Side-chain changes in a nanobody against ribosomal RNA small subunit methyltransferase E

Our target was ribosomal RNA small subunit methyltransferase E from Lactobacillaceae.

Target sequence: MQRYFLNEPINDTIRLTAKNDIFKHFGKVLRARVGSKAEFVSNNLEICLGEVTLIDSEVINIKVVDRYYSNVELPIDVTLVVSPLKNDRSDWFIQKATELGVKTIVFTSMKRTVADWRKQQEKKIKRFNKIAQAAAEQAHRLVVPEIIFSMWQDTIKMPKNTGLVAWEESARDGESAALIAAVSAVPSGKKLVCVFGPEGGLTENEIEELRLQNFELAGLGPRILRAETAPLYAMSAISVLRELN

Starting nanobody, numbered sequentially rather than by an antibody scheme: QVQLVESGGGLVQAGGSLRLSCAASGNTISGYPMGWYRQTPGSQRELVATIFTNYGSNAGNTNYVDSVKGRFTISGDNAKNTVYLQMSSLKPEDTAVYYCNLERKERGEPESYHYWGQGTQVTVSS

Computed backbone of the complex, before any changes:
């Protein structure tokens, strides 16, 4: 069943004009017709089953035929803080992090970041939001993750209940349980912020800045993970600890 | 099994305040409509306030019956899996048993299923 997000209340009917991206996708790409069904998520996170009652070149009219509730979202608010990557790697990362339940992705330049997005941030944000929205629709989520570009100093000061930073040196000390303990201790509804370095890693100064902002060091196991893989590993661990336990 | 346990009722003078709590177990409150209802003997349960929170403060859509607007506030705490009703400027006509409700509706089911607590008595003396 196809799912779409609306940023508005859904009452008894939905009207999509030719300017709407949903009209283009559902009407043109999927070739919906009278009797075709899709799910629509309201601005209140309610799930509405809609059935097409009229479709032409300018409009799709949809009747709401069922309304139901399902909580598929993680019980904690997870923010992933990552370095900019090459376009195709960032696209893939956003798609997969969205599937795994991330709430917010913050891209921030770090000392060893190689990619430079400064002059194209608005265009990249628009692209990334479309990727996140499509991935959220495919995964049948109730929310679309927020994608943010932010400066390092602002990023590390963001409000949070719990902060983690993935750093390979922590795994050498045999302290493998810090991720498990921190994730398990986050109260439901509270924010967990996890920071991951670029391919070159975080510097010792960046680690000290994070410690001063109450981020706890955590290892992600005994193997070296790529910059786009490490956050996904953490998301999987969060899901196991908070959804499957 | 989903269980709802109300607490915080009692005897209070008119103009006073009470805070009711509804602790849920067996189901998260996040992502399901929750509400407070009240009932006097011989009458049907009356809706007082609803909250729908899927996650975070901005997901908490609330509604109130006109007779309690400005006096009652419904809120949720996902960490404690608990919904609250803060009642202020209480009147004798607010005297009732107050019930907490959680609504579940699966796709394709013709009607919602409602879980209820056992209720907590609120008595407002003049």
């Amino acid at each position: 069943m196809q799912r779409y997000f609306l940023n508005e209340p859904i009452n008894d009917t939905i009207r999509l004009t030719a300017k709407n991206d949903i009209f283009k996708h559902f009407g043109k790409v999927l070739r919906a017709r009278v009797g075709s069904k899709a799910e629509f998520v309201s601005n209140n996170l309610e799930i509405c089953l809609g059935e097409v009652t009229l479709i032409d070149s300018e409009v799709i009219n949809i009747k709401v035929v069922d309304r139901y509730y399902s909580n598929v979202e993680l019980p904690i608010d997870v923010t992933l803080v990552v370095s900019p990557l090459k376009n195709d790697r960032s696209d893939w990362f956003i798609q997969k992090a969205t599937e795994l339940g991330v709430k917010t992705i913050v891209f921030t330049s770090m000392k060893r970041t190689v990619a430079d997005w400064r002059k194209q941030q608005e265009k990249k944000i628009k692209r990334f939001n479309k990727i996140a929205q499509a991935a959220a629709e495919q995964a049948h989520r109730l929310v679309v993750p927020e994608i943010i570009f932010s400066m390092w100093q602002d990023t590390i000061k963001m409000p949070k209940n719990t902060g983690l930073v993935a750093w390979e040196e922590s795994a050498r000390d045999g302290e493998s349980a810090a991720l498990i303990a921190a994730v398990s201790a986050v109260p439901s509804g509270k924010k967990l912020v996890c920071v991951f370095g670029p391919e070159g890693g975080l510097t010792e100064n960046e680690i000290e800045e994070l410690r001063l902002q109450n981020f706890e060091l955590a290892g992600l196991g005994p193997r070296i993970l790529r910059a786009e893989t490490a956050p996904l590993y953490a998301m999987s661990a969060i899901s196991v600890l908070r959804e499957l336990n | 099994q989903v269980q709802l346990v109300e607490s915080g009722g009692g005897l209070v003078q008119a103009g006073g305040s009470l805070r009711l709590s509804c602790a849920a177990s067996g189901n998260t409150i996040s992502g399901y409509p929750m509400g407070w209802y009240r009932q006097t003997p011989g009458s049907q349960r009356e809706l007082v306030a609803t909250i729908f929170t899927n996650y975070g403060s901005n997901a908490g859509n609330t509604n109130y019956v006109d007779s309690v607007k400005g006096r009652f506030t419904i809120s949720g705490d996902n960490a404690k899996n608990t919904v609250y009703l803060q009642m202020s400027s209480l009147k004798p006509e607010d005297t009732a048993v107050y019930y907490c409700n959680l609504e579940r509706k699966e796709r394709g089911e013709p009607e919602s299923y409602h879980y209820w607590g056992q209720g907590t008595q609120v008595t407002v003396s003049s």

Nothing here was measured; every structure and binding outcome was a computed prediction.

1. We begin in the binder's CDR2, with alanine in place of Tyr55, which had rested against target Lys103. With alanine introduced, the predicted affinity rose, and this variant became the current lead. Ala55 only brushed target Leu45, Glu73, Leu74, Lys103 and Val143. A methyl group probably fitted among those neighbours more easily than a bulky ring.

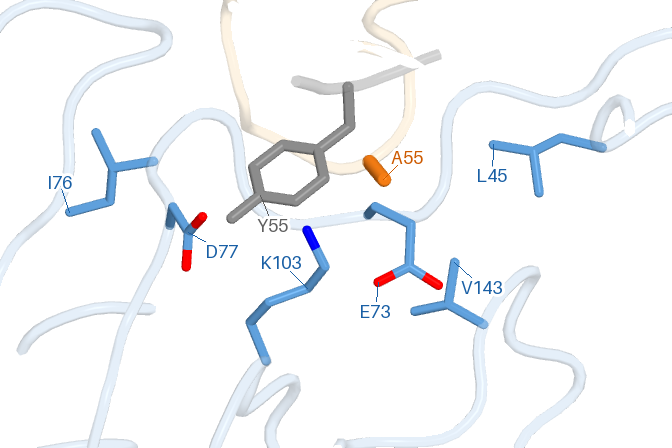
Alanine (orange) in place of binder Tyr55 (gray), with target Leu45, Glu73, Ile76, Asp77, Lys103 and Val143 in blue. In every panel, a dashed line is a polar contact in that particular model; the text counts only contacts that most of the models share.

2. In the same loop came isoleucine in place of Phe52, whose ring lay against target Tyr69 in the current lead. In this variant, the modelled interaction was strengthened, and the change was carried forward. Ile52 met both Leu45 and Tyr69 of the target, while binder Tyr32 gained contact with target Asn71, and binder Ala55 with target Glu73. The compact, branched side chain may have let the surrounding loops settle closer.

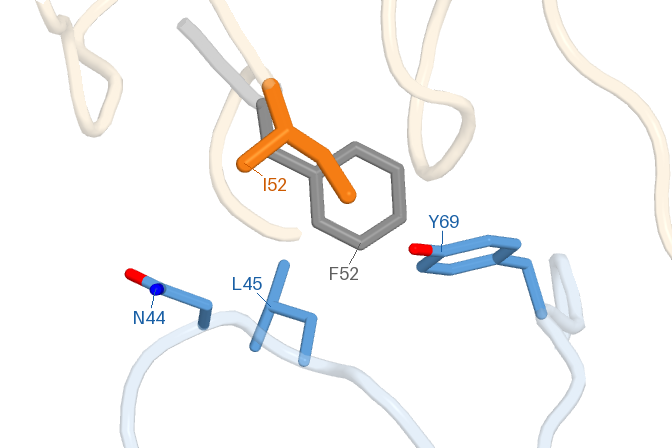
Isoleucine in place of binder Phe52, beside target Asn44, Leu45 and Tyr69.

3. Over in CDR1, we had phenylalanine in place of Tyr32, which leaned on target Tyr69 and Asn71. Predicted affinity stayed about level, and the current lead kept its tyrosine. Phe32 held both contacts, and binder Asn78 picked up target Gly189. That suggested the hydroxyl contributed little.

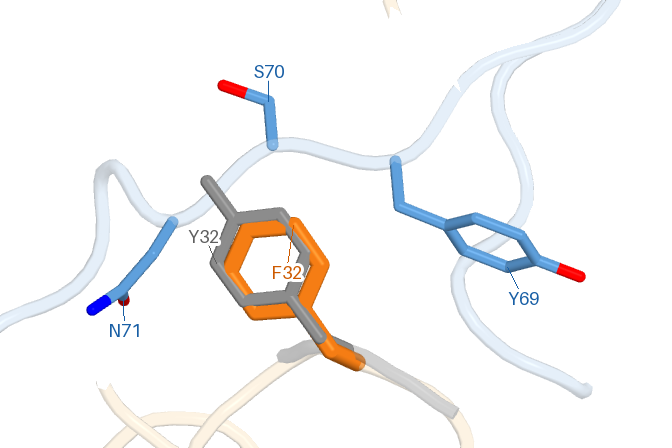
Phenylalanine in place of binder Tyr32, beside target Tyr69, Ser70 and Asn71.

4. Also in CDR1 came aspartate in place of Thr28, which sat against target Asn71. Judged against the current lead, this change conferred improved predicted binding, and it was kept. Yet Asp28 only grazed Asn71, and binder Ala55 lost a backbone hydrogen bond to target Lys103. The contacts did not explain the gain.

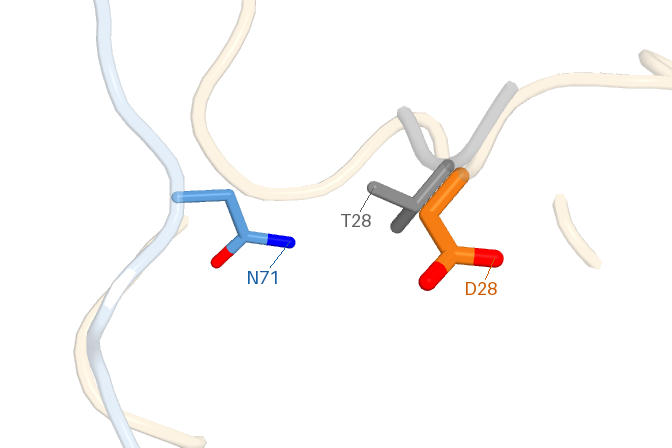
Aspartate in place of binder Thr28, near target Asn71.

5. Now to CDR3, and glutamine in place of Glu106, which hardly reached target Tyr68. In predicted binding, this variant was impaired, so it was dropped. Gln106 remained just as peripheral, but binder Ile52 and Lys105 both lost their packing against target Tyr69. Glutamate may have helped indirectly, by holding the loop in shape.

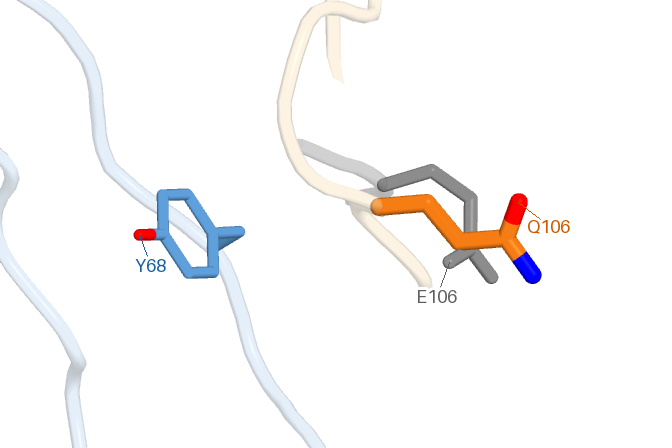
Glutamine in place of binder Glu106, near target Tyr68.

6. Next was valine in place of binder Tyr32, the ring lying against target Tyr69 and Asn71. With valine introduced, the computed affinity fell sharply, and tyrosine stayed. The binder could not be placed reliably on the target, so there were no new contacts to inspect. Since phenylalanine had been tolerated, this position probably needed the reach and flat face of an aromatic ring.

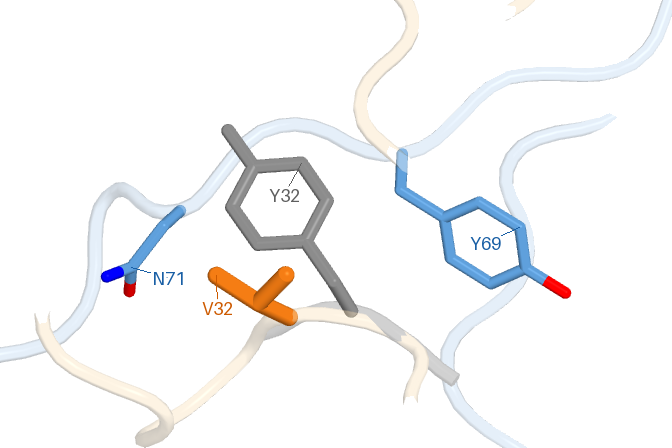
Valine in place of binder Tyr32, with target Tyr69 and Asn71.

7. Then came asparagine in place of Glu103, a CDR3 residue in faint contact with target Tyr69. In this variant, the predicted interaction was greatly weakened, and the current lead stood. Asn103 still skimmed Tyr69, but binder Asn54 came away from target Leu45, and binder Ala55 from target Glu73 and Lys103. Those losses in another loop suggested that glutamate's length or charge supported the wider binding surface.

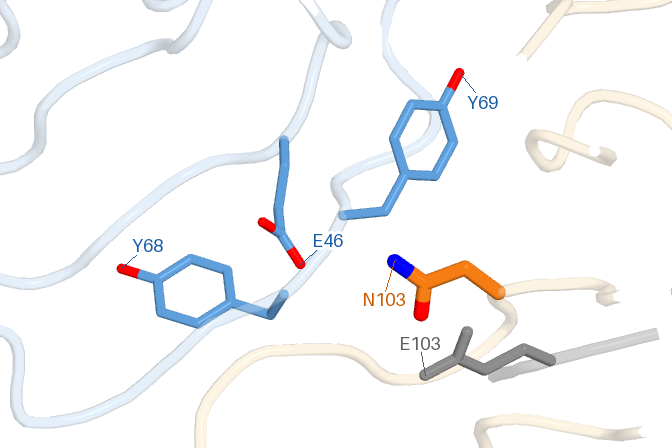
Asparagine in place of binder Glu103, near target Glu46, Tyr68 and Tyr69.

8. Consider histidine in place of binder Ile52, which nestled against target Leu45 and Tyr69. Predicted affinity diminished versus the current lead, so isoleucine remained. His52 kept both contacts and added a hydrogen bond to the backbone of target Asn44, a residue that binder Asn61 now also pressed against. However, binder Asn54 lost target Leu45, and binder Ala55 lost target Lys103 and Val143. Accommodating the polar ring apparently cost more than the new bond repaid.

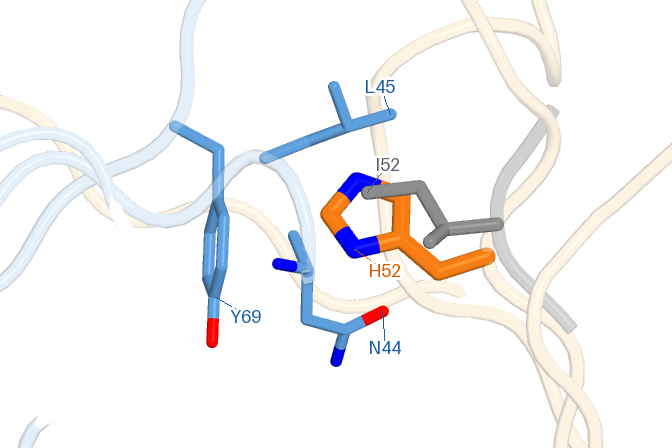
Histidine in place of binder Ile52, beside target Asn44, Leu45 and Tyr69.

9. Further along CDR2 came threonine in place of Ser57, which lightly touched target Asp77, Lys103 and Gly189. Judged against the current lead, threonine conferred diminished binding in the model and was set aside. Thr57 brushed only Asp77 and Gly189, and binder Ala55 slipped off target Lys103 and Val143. The extra methyl group may have distorted the loop.

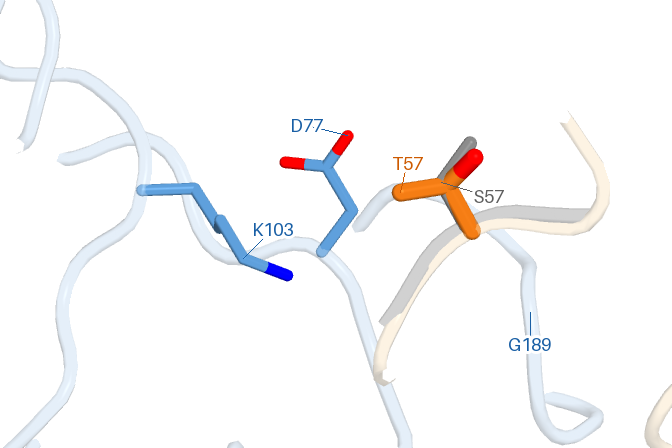
Threonine in place of binder Ser57, near target Asp77, Lys103 and Gly189.

10. Next door, we had serine in place of binder Asn58, which lay against target Gly189 and shared a backbone hydrogen bond with it. Binding-wise, this variant was predicted to be impaired, and asparagine was retained. Ser58 made no lasting target contact, and binder Ala55 again lost target Lys103 and Val143. Although the bond joined two backbones, the asparagine side chain probably helped to position it.

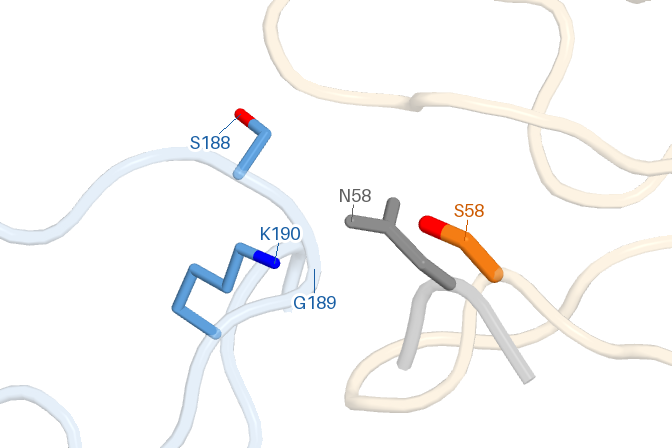
Serine in place of binder Asn58, near target Ser188, Gly189 and Lys190.

11. Back in CDR3 came phenylalanine in place of Glu106, at the fringe of target Tyr68. With the ring introduced, the predicted affinity fell, and glutamate stayed. Phe106 merely grazed target Asp66, Arg67 and Tyr68. Binder Lys105 gained packing against Arg67 but lost its salt bridge to Asp66 and its hydrogen bond to the Arg67 backbone. As with glutamine, removing this acid seemed to unsettle the neighbouring lysine.

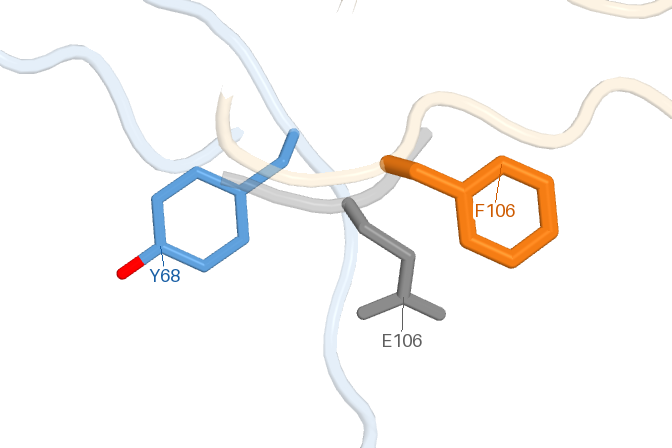
Phenylalanine in place of binder Glu106, near target Tyr68.

12. In CDR1, we had glycine in place of Pro33, whose ring rested on target Tyr69. In this variant, the computed interaction was severely weakened, so proline was kept. No dependable bound arrangement emerged. Glycine removed both a nonpolar surface and a restraint on the backbone, and either loss could have mattered.

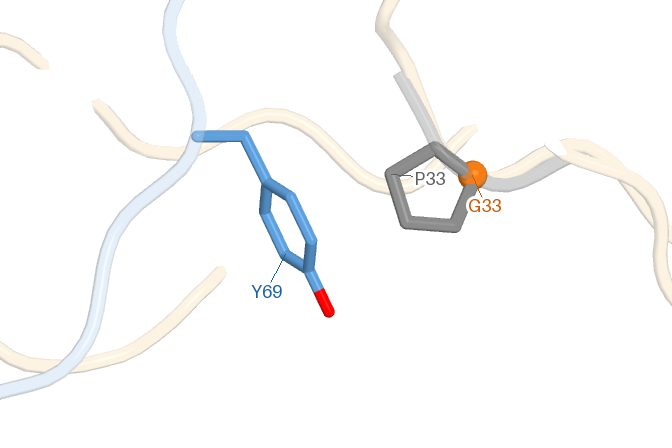
Glycine in place of binder Pro33, laid onto the earlier design's pose beside target Tyr69.

13. Now take leucine in place of binder Ile52, the partner of target Leu45 and Tyr69. Predicted affinity dropped far below that of the current lead, which stayed as it was. Leu52 held Tyr69 but let go of Leu45, and binder Ala55 lost target Lys103 and Val143. Taken with phenylalanine and histidine, this suggested that the site rewarded isoleucine's particular shape, branched close to the backbone, beyond simple hydrophobicity.

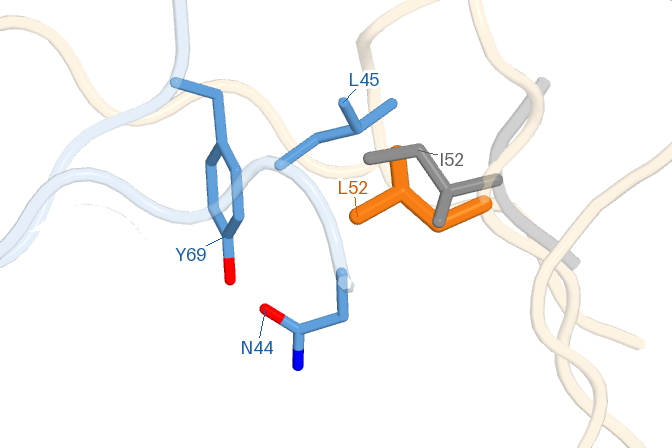
Leucine in place of binder Ile52, beside target Asn44, Leu45 and Tyr69.

14. Then came glycine in place of binder Ser57, in glancing contact with target Asp77, Lys103 and Gly189. Judged against the current lead, glycine conferred much poorer predicted binding and was discarded. Gly57 brushed only Gly189. Binder Asn61 gained packing against target Asn44, but binder Ala55 lost target Lys103 and Val143, and binder Gly56 lost its backbone hydrogen bond with target Leu74. Perhaps glycine left the loop too flexible, where threonine had crowded it.

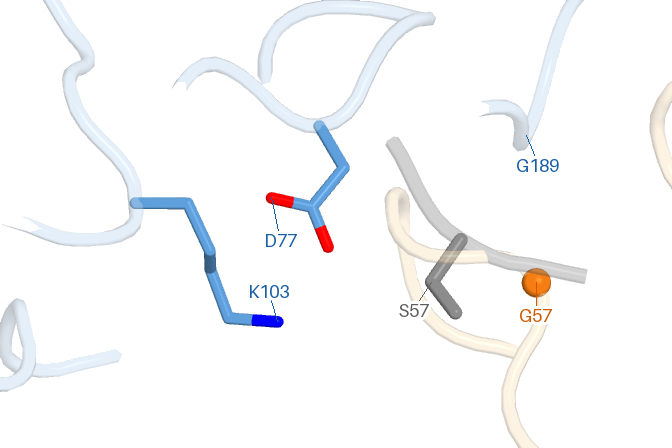
Glycine in place of binder Ser57, near target Asp77, Lys103 and Gly189.

So the best design was the fourth variant, carrying aspartate in place of Thr28, isoleucine in place of Phe52 and alanine in place of Tyr55. It was predicted to bind far better than the starting nanobody, and its interface was modelled with confidence.

Final sequence: QVQLVESGGGLVQAGGSLRLSCAASGNDISGYPMGWYRQTPGSQRELVATIITNAGSNAGNTNYVDSVKGRFTISGDNAKNTVYLQMSSLKPEDTAVYYCNLERKERGEPESYHYWGQGTQVTVSS

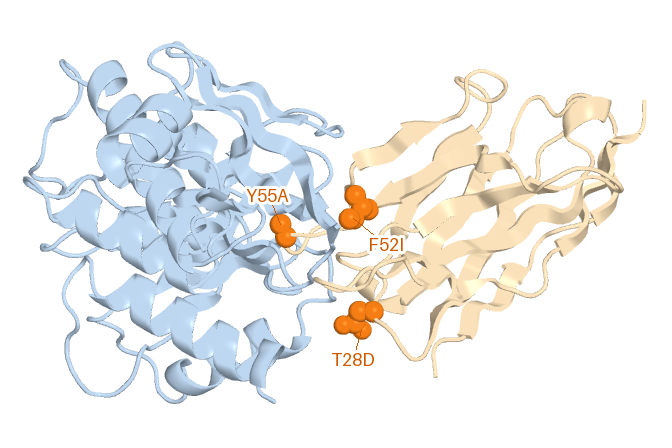
The whole final complex, with the target pale blue, the binder pale orange and the changed side chains Asp28, Ile52 and Ala55 as orange spheres.

What, then, did this target want? The predictions favored a binder that surrounded target Tyr69 with an aromatic ring at 32, proline at 33 and isoleucine at 52, the last also reaching target Leu45. Binder Lys105 joined that cluster and formed a salt bridge to target Asp66, though it was never varied. In CDR2, they favored a small alanine at 55 against target Glu73, Lys103 and Val143, followed by serine at 57 and asparagine at 58. That stretch also bonded backbone to backbone, binder Gly56 to target Leu74 and Asp77, and binder Asn58 to target Gly189. Aspartate was preferred to threonine at binder position 28, for no evident reason.

As for what to avoid in the binder, the predictions argued against losing the rings at 32 and 33, a bulky tyrosine at 55, and even close substitutes at 52, 57 and 58. They also favored keeping Glu103 and Glu106: both scarcely touched the target, yet every replacement tried weakened predicted binding.